Two arginines on one glutamate: a study of an antibody site

At the centre of this site sits a single glutamate on a target helix, and in the starting design both antibody chains place an arginine against it. The target is the ribosomal processing cysteine protease Prp from Clostridia, and the binder is an antibody Fv. All the structures below are computed, and so is every verdict on binding; nothing here has been measured.

Target sequence: MTTVEVYRGPDGLLRGFRAQGHAGAGTSGRDIVCAAVSALTQTAVNALETVAGVQTHPTVDEDAGLLECVLPQGLDAQRARTADIVLRTVRQGLMDIQTSYPRHVRVLLKEWR

Starting design, heavy chain then light chain: VH: EVKLLESGPGLVQPSQTLSLTCTVSGFSLNSGLFSWVRQPPGKGLEWIAAISSKGSTYYNSALKSRLSINRDTSKSQVFLKMNSLQTEDTAIYFCTRLEKIRNYFYWGPGTMVTVSS VL: DIQMTQSPPSLSASLGDKVTITCQASQDVKTLFAWYQQKPGKAPRQLIRYAYLPLLGTPSRFSGSGSGRDFSFSISNVASEDIASYYCLQNKNGLTFGAGTKLEIK

Modelled complex:
């Protein structure tokens, strides 16, 4: 089971995400669900920088299957809105994977304080 | 804050063994690729060795017979040993970390090692 | 091991010039490739990641391009603060640096 928690701030804008766990849905020693989630979450990390101009410092633990990425505080409104669009786009992709593989991927929305 | 800090002996004699330590803060050793890179005075950068997040080791083939890279994950330290030092091994030795998602490299300030009688 | 052939070994440019440095890899490294600036007495500073993506602090006059085996790095509108050595790096299989290019201002 791969769990992706998407963080929402008090203003309703998305603030980041935490993906962890191993999906275990692969064929013959492969995990195609894990690969799909990894592609989307790594894209989020890169697109926050290349599209939104927001530098982040992701937390990674490869043994635990952990990737966490949280936006810095104090972003101007324009960068915060662009980052929100990036994160919502990635969340949509993760939700689509969850629809196809509900026993392997769980996407949750969590409040960020 | 992310920091890499090298420590070593400074001056060593030929034929001795070099022992270097990279102390890491702000990262888990379970993420990224940690490397040693050296630079002789006035010359270019030379990769020496690397250790992966899973503990796999990689060595520059020209130096491999003299090298050992290890780590202590509980102390957040990466170690390099180089046997049979010669004067040509005089260089600044850098610890680096590759963050693979963004392809970012983090560098320590380097530590000078002089191999001289 | 993957070998990197960087050229030229040195460049002399006037302020405002455009300069280009090239690297060729002995094997396909895709875009797992970086460009560095190093000033005397300092650690290398990464300028370009993934062959063509500048880091956020990289001045816009610096650019990179290429994939596979052939890579270019350009400085448009060369300034006095650009006096440095420049290195390419592949990181697909191990790490291999180019031999470096020293940039001087006439």
């Amino acid at each position: 089971m791969t769990t992706v928690e998407v963080y929402r701030g008090p203003d309703g804008l998305l603030r980041g995400f935490r993906a962890q766990g191993h999906a275990g849905a692969g064929t013959s020693g492969r995990d195609i669900v894990c690969a799909a989630v990894s592609a989307l979450t790594q894209t989020a990390v890169n697109a926050l920088e290349t599209v939104a101009g927001v530098q982040t410092h992701p937390t990674v633990d490869e043994d635990a299957g952990l990737l966490e990425c949280v936006l810095p505080q104090g972003l101007d409104a324009q960068r915060a809105r662009t980052a929100d669009i990036v994160l919502r786009t990635v969340r949509q992709g993760l939700m689509d994977i969850q629809t196809s593989y509900p026993r392997h991927v769980r996407v949750l929305l969590k409040e960020w304080r | 804050e992310v920091k890499l800090l090298e420590s070593g002996p400074g001056l060593v004699q030929p034929s001795q063994t070099l022992s270097l330590t990279c102390t890491v803060s702000g990262f888990s050793l379970n993420s990224g690729l940690f490397s040693w890179v050296r630079q002789p005075p006035g010359k270019g950068l030379e990769w020496i060795a690397a250790i992966s997040s899973k503990g796999s080791t990689y060595y520059n083939s020209a130096l491999k017979s003299r090298l050992s890279i290890n780590r202590d994950t509980s102390k957040s330290q990466v170690f390099l040993k180089m046997n049979s030092l010669q004067t040509e091994d005089t260089a600044i030795y850098f610890c680096t970390r590759l963050e693979k998602i963004r392809n970012y490299f983090y560098w320590g300030p380097g530590t000078m090692v002089t191999v001289s009688s | 091991d993957i070998q990197m052939t960087q050229s030229p070994p040195s460049l002399s440019a006037s302020l405002g010039d455009k300069v280009t440095i090239t690297c060729q890899a002995s094997q396909d490294v895709k875009t797992l490739f970086a460009w560095y600036q190093q000033k005397p007495g300092k650690a290398p500073r990464q300028l370009i990641r993934y062959a063509y993506l500048p880091l956020l602090g990289t001045p816009s006059r610096f650019s990179g391009s290429g994939s596979g085996r052939d890579f270019s790095f350009s400085i448009s509108n060369v300034a006095s603060e650009d006096i440095a050595s420049y290195y390419c790096l592949q990181n697909k299989n191990g790490l291999t640096f180019g031999a470096g290019t020293k940039l001087e201002i006439k």

Residues are numbered sequentially along each chain, not by an antibody scheme. The glutamate is target E49. In the starting model, heavy R102 and light R49 both form salt bridges with it. Beside it, heavy I101 packs into a greasy patch made by target Q42, V45 and L67, and light L56 covers E49, G53, V54 and Q55. At the other edge, heavy N30, S31 and S53 meet target V60 and E62, in an acidic stretch that also holds D61 and D63. Each mutant below is built on the running best, which at first is the starting design.

What happens when the centre of the heavy chain's third loop changes? The mutant carries heavy I101->L/R102->M/Y106->Q and light Y50->K. I101 fills the greasy patch, and its backbone H-bonds to N46. R102 holds E49, packs on V45 and P58, and H-bonds to the backbone of T56. Y106 and Y50 make only slight contact, with H57 and N46.

Result: The mutant is predicted to bind about as well as the running best, which stays as it is. The modelled pose shifts: L101 now packs on Q42, V60 and E62, and M102 on Q42 and V45. Methionine has no charge to pair with E49, but new contacts elsewhere may compensate.

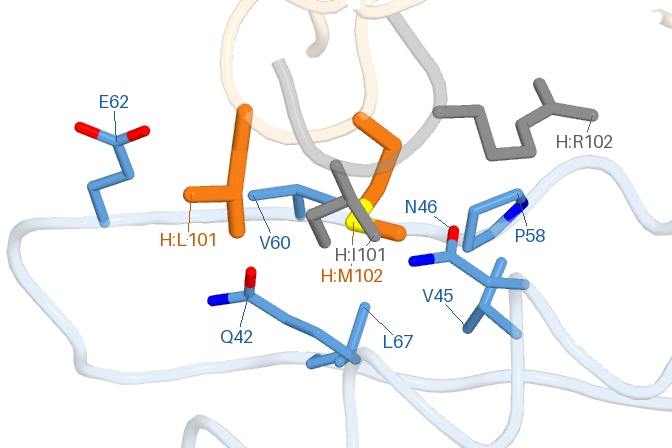
Heavy R102->M and I101->L, old side chains gray and new ones orange, near target residues (blue) including Q42, V45 and V60. These views use one predicted model apiece and draw its polar contacts as dashes; the description keeps to bonds found in a majority of the models.

Can heavy position 31 do without a side chain? The mutant is heavy S31->G/Y106->F. S31 packs on target V60, while Y106 grazes H57.

Result: It comes out ahead in the prediction and becomes the running best. G31 only brushes V60 and F106 touches nothing steadily, yet N30 now packs on D61 and S53 on E62. Perhaps the smaller glycine gives its neighbours room, though the two changes are not separated.

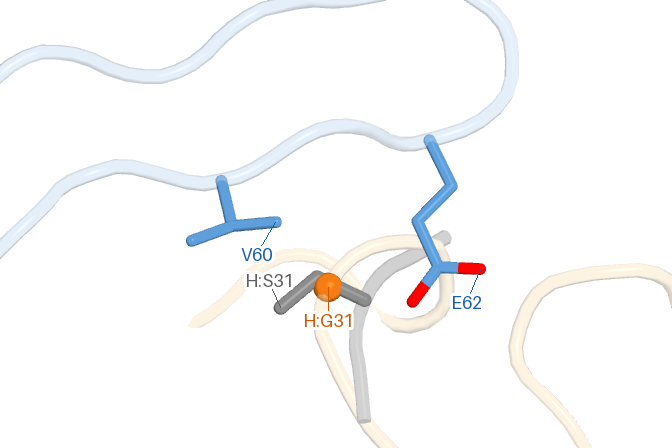
Heavy S31->G beside target V60 and E62.

What does a larger, aromatic side chain do at light position 56? The mutant is light F33->L/L56->F. F33 has no steady target contact; L56 packs on E49, G53 and Q55.

Result: Predicted binding is stronger, and both changes are kept. F56 is listed against Q55 alone, while heavy R102 gains an H-bond to T56. The contacts do not fully explain the gain, but a broad aromatic ring plausibly suits this surface.

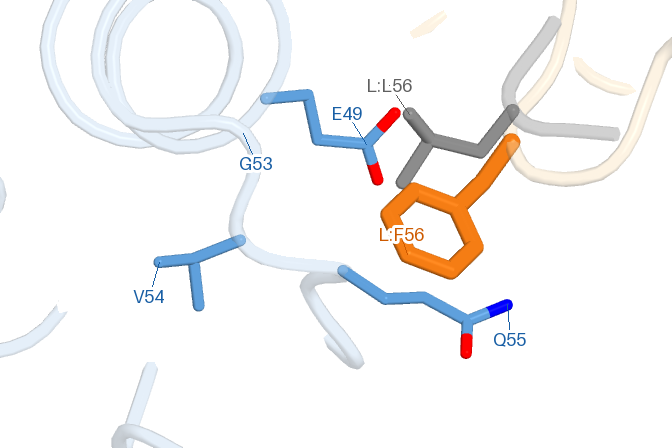
Light L56->F near target E49, G53, V54 and Q55.

How does the heavy chain take four changes at once, S28->R/N30->I/I101->M/Y104->V? S28 lies close to V60 and D61. N30 packs on D61 and D63, H-bonds to D63, and pairs backbone to backbone with E62. I101 fills the greasy patch, and Y104 H-bonds to E49.

Result: The mutant falls far behind in the prediction, and the running best stands. The model settles on no reliable pose, so there are no new contacts to read. One likely cost is that isoleucine and valine cannot replace the side-chain H-bonds of N30 and Y104.

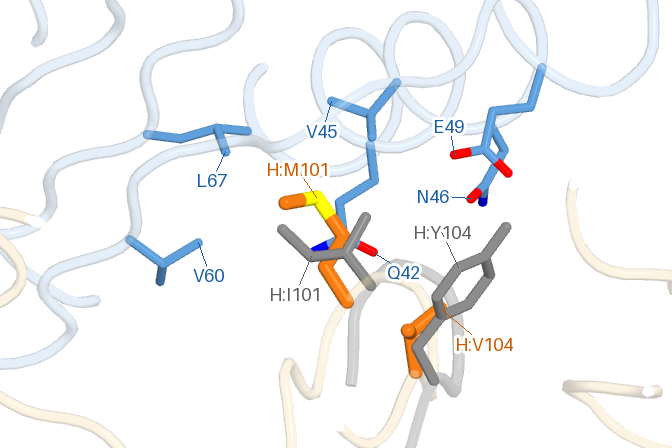
Heavy I101->M and Y104->V near target residues including Q42, V45, E49 and L67.

Does added positive charge suit the acidic edge? The mutant is heavy S28->R/N30->S/S53->R with light Y50->V. S28 and N30 make the contacts just described, S53 H-bonds to and packs on E62, and Y50 barely reaches N46.

Result: Predicted binding is far weaker, and nothing is kept. R53 does form a salt bridge with D63, but R28 packs on T59, and S30 pairs with the backbone of V60 instead of E62. The new charge pair apparently does not repay the loss of N30's contacts.

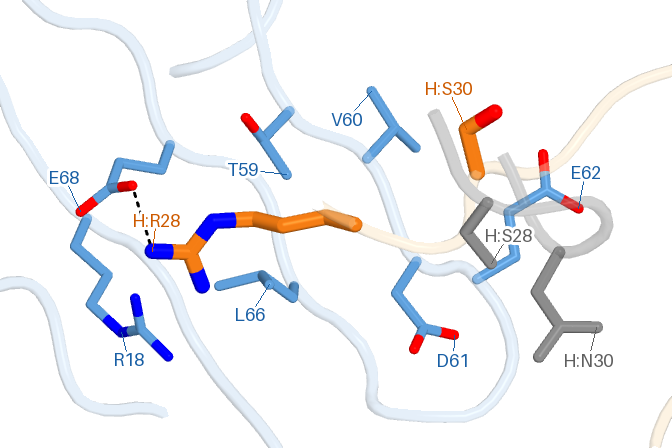
Heavy N30->S and S28->R near target residues including T59, V60, D61 and E62.

Is any bulky greasy side chain good enough at light 56? The mutant joins heavy E99->D to light F56->I. E99 comes near P58 with little contact, and F56 packs on Q55.

Result: The modelled interaction gets much weaker, and the running best is unchanged. No dependable pose emerges, so the contacts cannot say why. Isoleucine lacks the flat aromatic ring, which may matter, but E99->D changes alongside it.

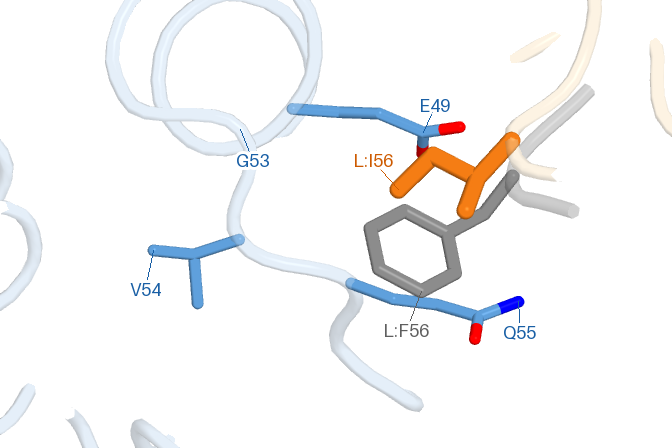
Light F56->I near target E49, G53, V54 and Q55.

What do two lysine-to-arginine swaps do away from the interface? The mutant is light K30->R/K92->R, and neither lysine has a steady target contact.

Result: The prediction barely moves, and the running best stays. Neither arginine gains a steady contact. Charge is preserved at both places, which fits so small an effect.

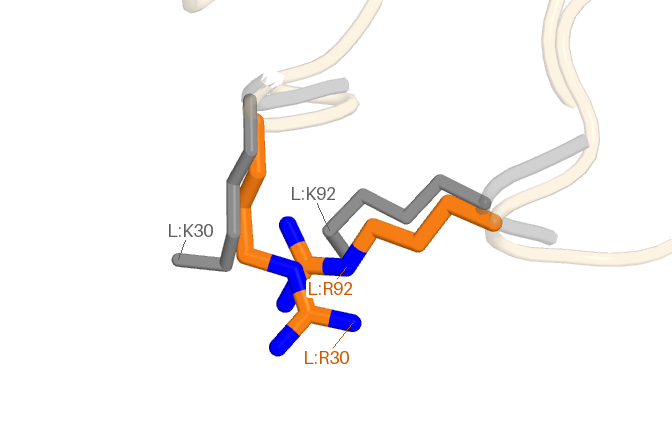
Light K30->R and K92->R, with no target residue close enough to be drawn.

What if heavy 31 and light 56 return to their starting residues? The mutant is heavy G31->S with light F56->L. G31 grazes V60, and F56 packs on Q55.

Result: The mutant is predicted to impair binding severely, and it is dropped. S31 packs on V60, L56 on E49 and Q55, and heavy K54 gains a salt bridge with D63. But N30 loses its packing on D61, S53 its packing on E62, and R102 its H-bond to T56. The side chain at 31 may crowd its neighbours again.

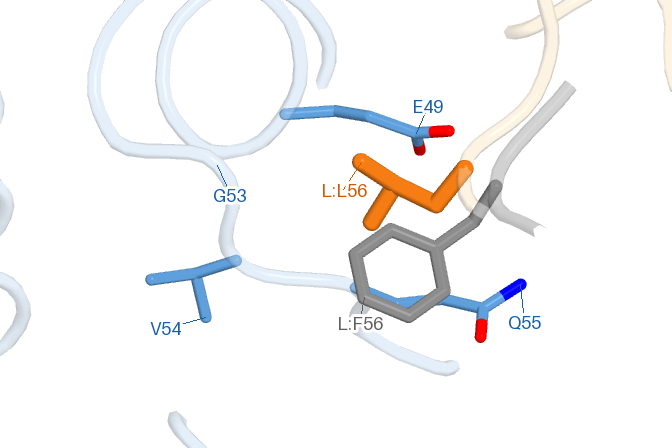
Light F56->L near target E49, G53, V54 and Q55.

Can heavy S53 give up its side chain too? The mutant is heavy S53->G/N103->Q with light K30->R/Y52->S. S53 H-bonds to and packs on E62; the other three have no steady target contact.

Result: It comes out ahead in the prediction, and all four changes join the running best. G53 barely meets E62, but heavy K54 now packs there, the backbone of G32 H-bonds to E62, and N30 H-bonds to D61. The contacts of heavy R102 with T56's side chain and light L53 with T50 are lost. Removing the serine side chain may make room for K54, though the changes are not isolated.

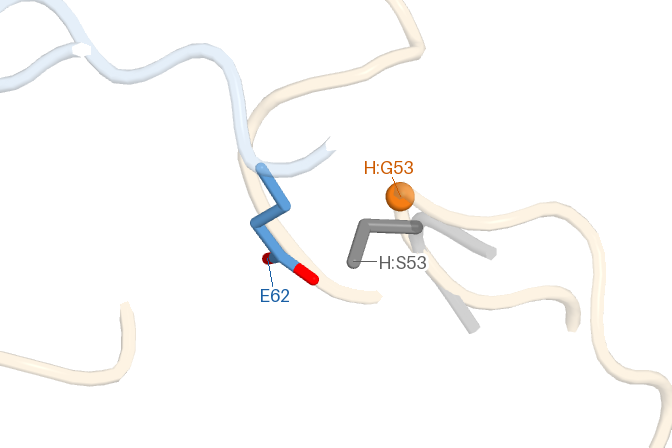
Heavy S53->G beside target E62.

How do four modest swaps combine? The mutant is heavy G53->T/E99->Q/I101->V with light F56->H. G53 and E99 make slight contact with E62 and P58. I101 fills the greasy patch, and F56 now packs on E49, G53, V54 and Q55.

Result: It ends far behind in the prediction, and the running best holds. The pose is too uncertain to read. Valine is smaller than isoleucine and may underfill the patch, but the blame cannot be divided.

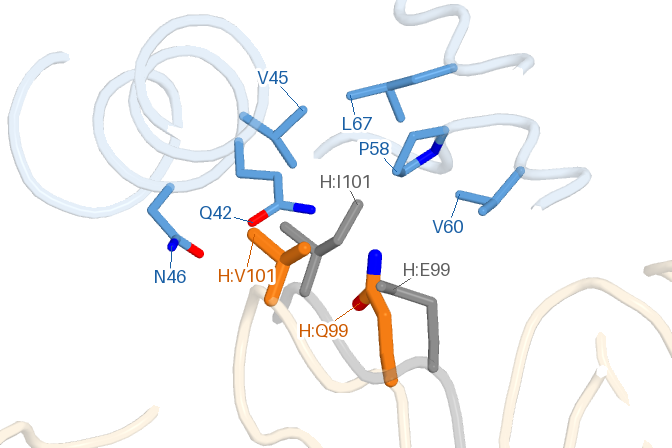
Heavy I101->V and E99->Q near target residues including Q42, V45, P58 and L67.

Does the heavy arginine over E49 matter in this background? The mutant is heavy S28->V/R102->M. S28 lies near V60 and D61; R102 keeps its salt bridge with E49, its packing on V45 and P58, and its H-bond to the backbone of T56.

Result: Predicted binding drops sharply, and neither change is kept. With no trustworthy pose, the new contacts are unknown. Methionine cannot form the salt bridge, a likely part of the loss.

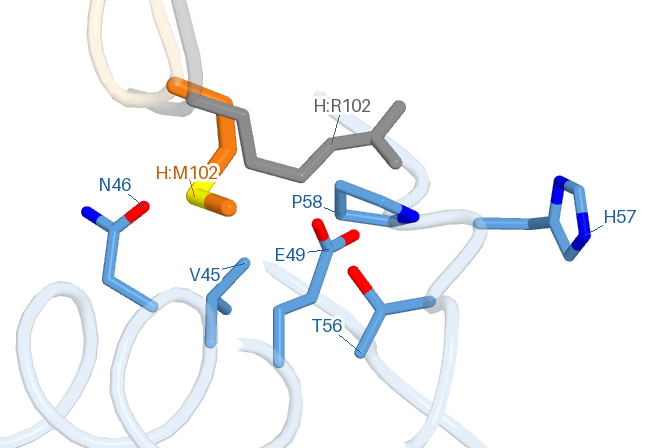
Heavy R102->M laid onto the earlier design's pose, near target residues including V45, E49, T56 and P58.

What follows from heavy G32->D/G53->S/I101->V/Y104->F? The backbone of G32 H-bonds to E62, G53 sits close by, I101 fills the greasy patch, and Y104 H-bonds to E49.

Result: The modelled interaction becomes far weaker, and the running best remains. Again no pose is reliable. Phenylalanine lacks the hydroxyl of Y104, and D32 adds negative charge near E62; either could contribute.

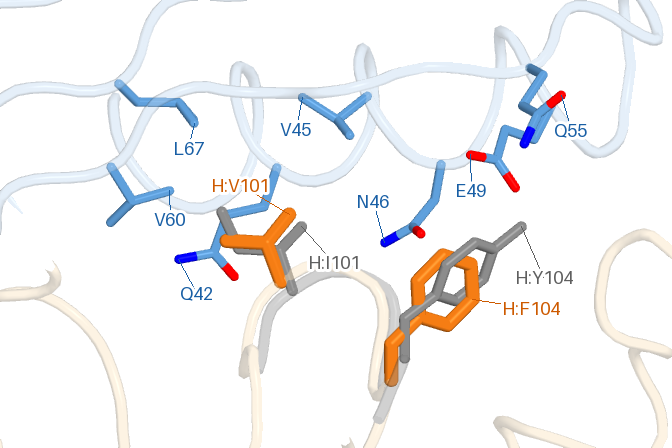
Heavy I101->V and Y104->F near target residues including Q42, V45, E49 and L67.

Does restoring a direct H-bond to E62 help? The mutant is heavy G53->S with light F56->L. G53 barely meets E62, and F56 spans E49, G53, V54 and Q55.

Result: The mutant is far behind in the prediction and is set aside. S53 does H-bond to and pack on E62, but the E62 contacts of G32 and K54 disappear, as does N30's H-bond to D61. L56 keeps only E49 and Q55, perhaps because it is smaller than phenylalanine.

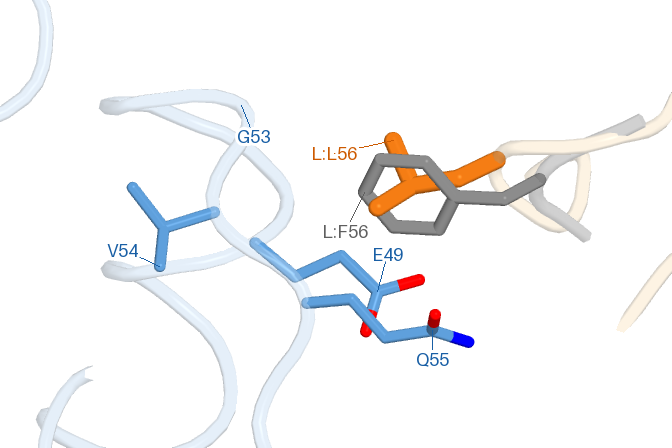
Light F56->L near target E49, G53, V54 and Q55.

How does an acid fare at heavy 31? The mutant is heavy G31->D with light Y50->L. G31 brushes V60 and E62; Y50 barely reaches N46.

Result: It is predicted to impair binding, plainly though not drastically, and the running best is kept. D31 packs on V60 and H-bonds to its backbone, but N30 loses its H-bond to D61 and G32 its backbone bond to E62. Negative charge beside E62 is a plausible cost.

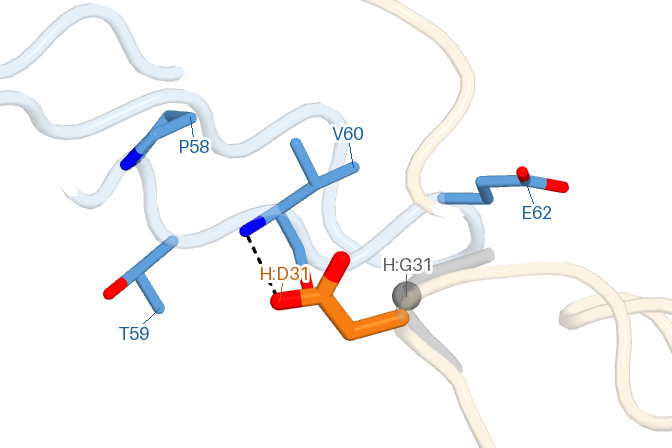
Heavy G31->D near target P58, T59, V60 and E62.

Can heavy 30 be greasy? The mutant is heavy S28->G/N30->V. S28 lies near V60 and D61; N30 packs on and H-bonds to D61 and pairs with the backbone of E62.

Result: Predicted binding is much weaker, and the running best stays. V30 still packs on D61, but both of N30's H-bonds go, along with G32's to E62. Valine's side chain cannot H-bond, which fits part of the loss.

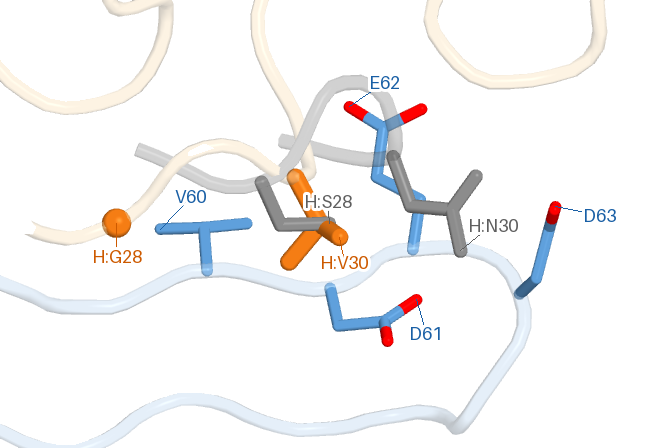
Heavy N30->V and S28->G near target V60, D61, E62 and D63.

What do mixed charge changes do? The mutant is heavy N30->R/G31->E/R102->K/Y104->D. N30 and R102 hold their contacts described above, G31 brushes V60 and E62, and Y104 H-bonds to E49.

Result: The mutant lands far behind in the prediction, and the running best is unchanged. K102 keeps every listed contact of R102, and E31 packs on V60 and H-bonds to its backbone. R30, though, barely meets D63, and D104 sits close to E49 with the same negative charge, a likely source of repulsion.

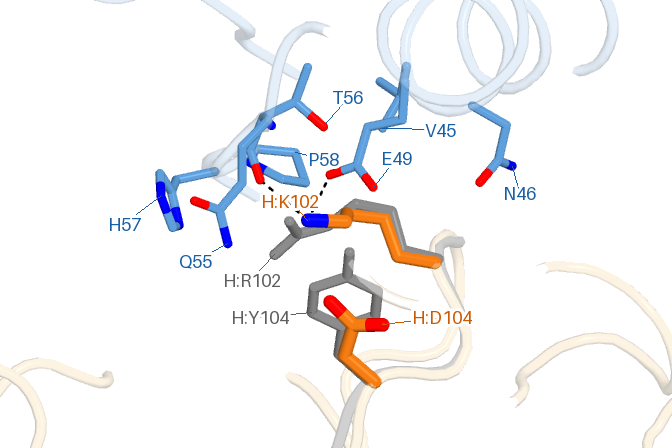
Heavy R102->K and Y104->D near target residues including V45, E49, T56 and P58.

The overall best is therefore the mutant with heavy S53->G/N103->Q and light K30->R/Y52->S, which also carries heavy S31->G/Y106->F and light F33->L/L56->F. It is predicted to bind far more strongly than the starting design.

Best design, heavy chain then light chain: VH: EVKLLESGPGLVQPSQTLSLTCTVSGFSLNGGLFSWVRQPPGKGLEWIAAISGKGSTYYNSALKSRLSINRDTSKSQVFLKMNSLQTEDTAIYFCTRLEKIRQYFFWGPGTMVTVSS VL: DIQMTQSPPSLSASLGDKVTITCQASQDVRTLLAWYQQKPGKAPRQLIRYASLPLFGTPSRFSGSGSGRDFSFSISNVASEDIASYYCLQNKNGLTFGAGTKLEIK

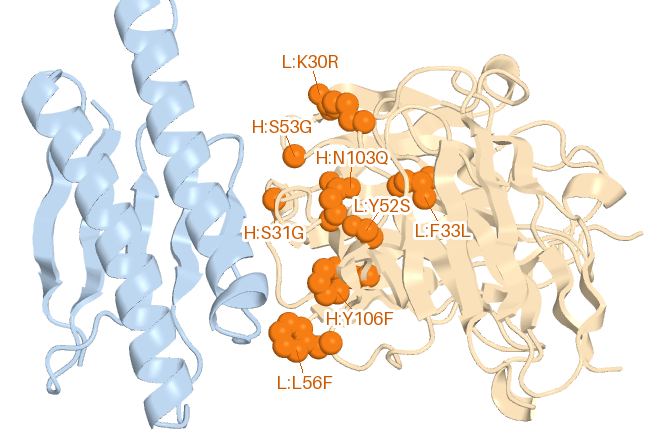
The whole final complex, target pale blue and binder pale orange, with side chains that differ from the start as orange spheres.

What does this target want from a binder? Around E49, the predictions favor positive charge from heavy R102 and light R49, though R49 is never varied. Lysine at 102 keeps the contacts but is seen only in a failing combination, and methionine breaks even only when the pose shifts. Heavy 104 favors tyrosine, which can H-bond to E49; valine, phenylalanine and aspartate all appear in much weaker mutants. Heavy 101 favors isoleucine against Q42, V45 and L67; leucine breaks even in the shifted pose, while valine and methionine appear only in failures. Light 56 favors phenylalanine over leucine, isoleucine or histidine, though never in isolation. At the acidic edge, heavy 30 favors asparagine, and glycine at 31 and 53 seems to let neighbours reach D61 and E62. Avoid adding acids there, and do not assume that extra arginines will help: every mutant with one at heavy 28, 30 or 53 is predicted to be far weaker. Most of these changes were tested together, so each lesson is a lead rather than a proof.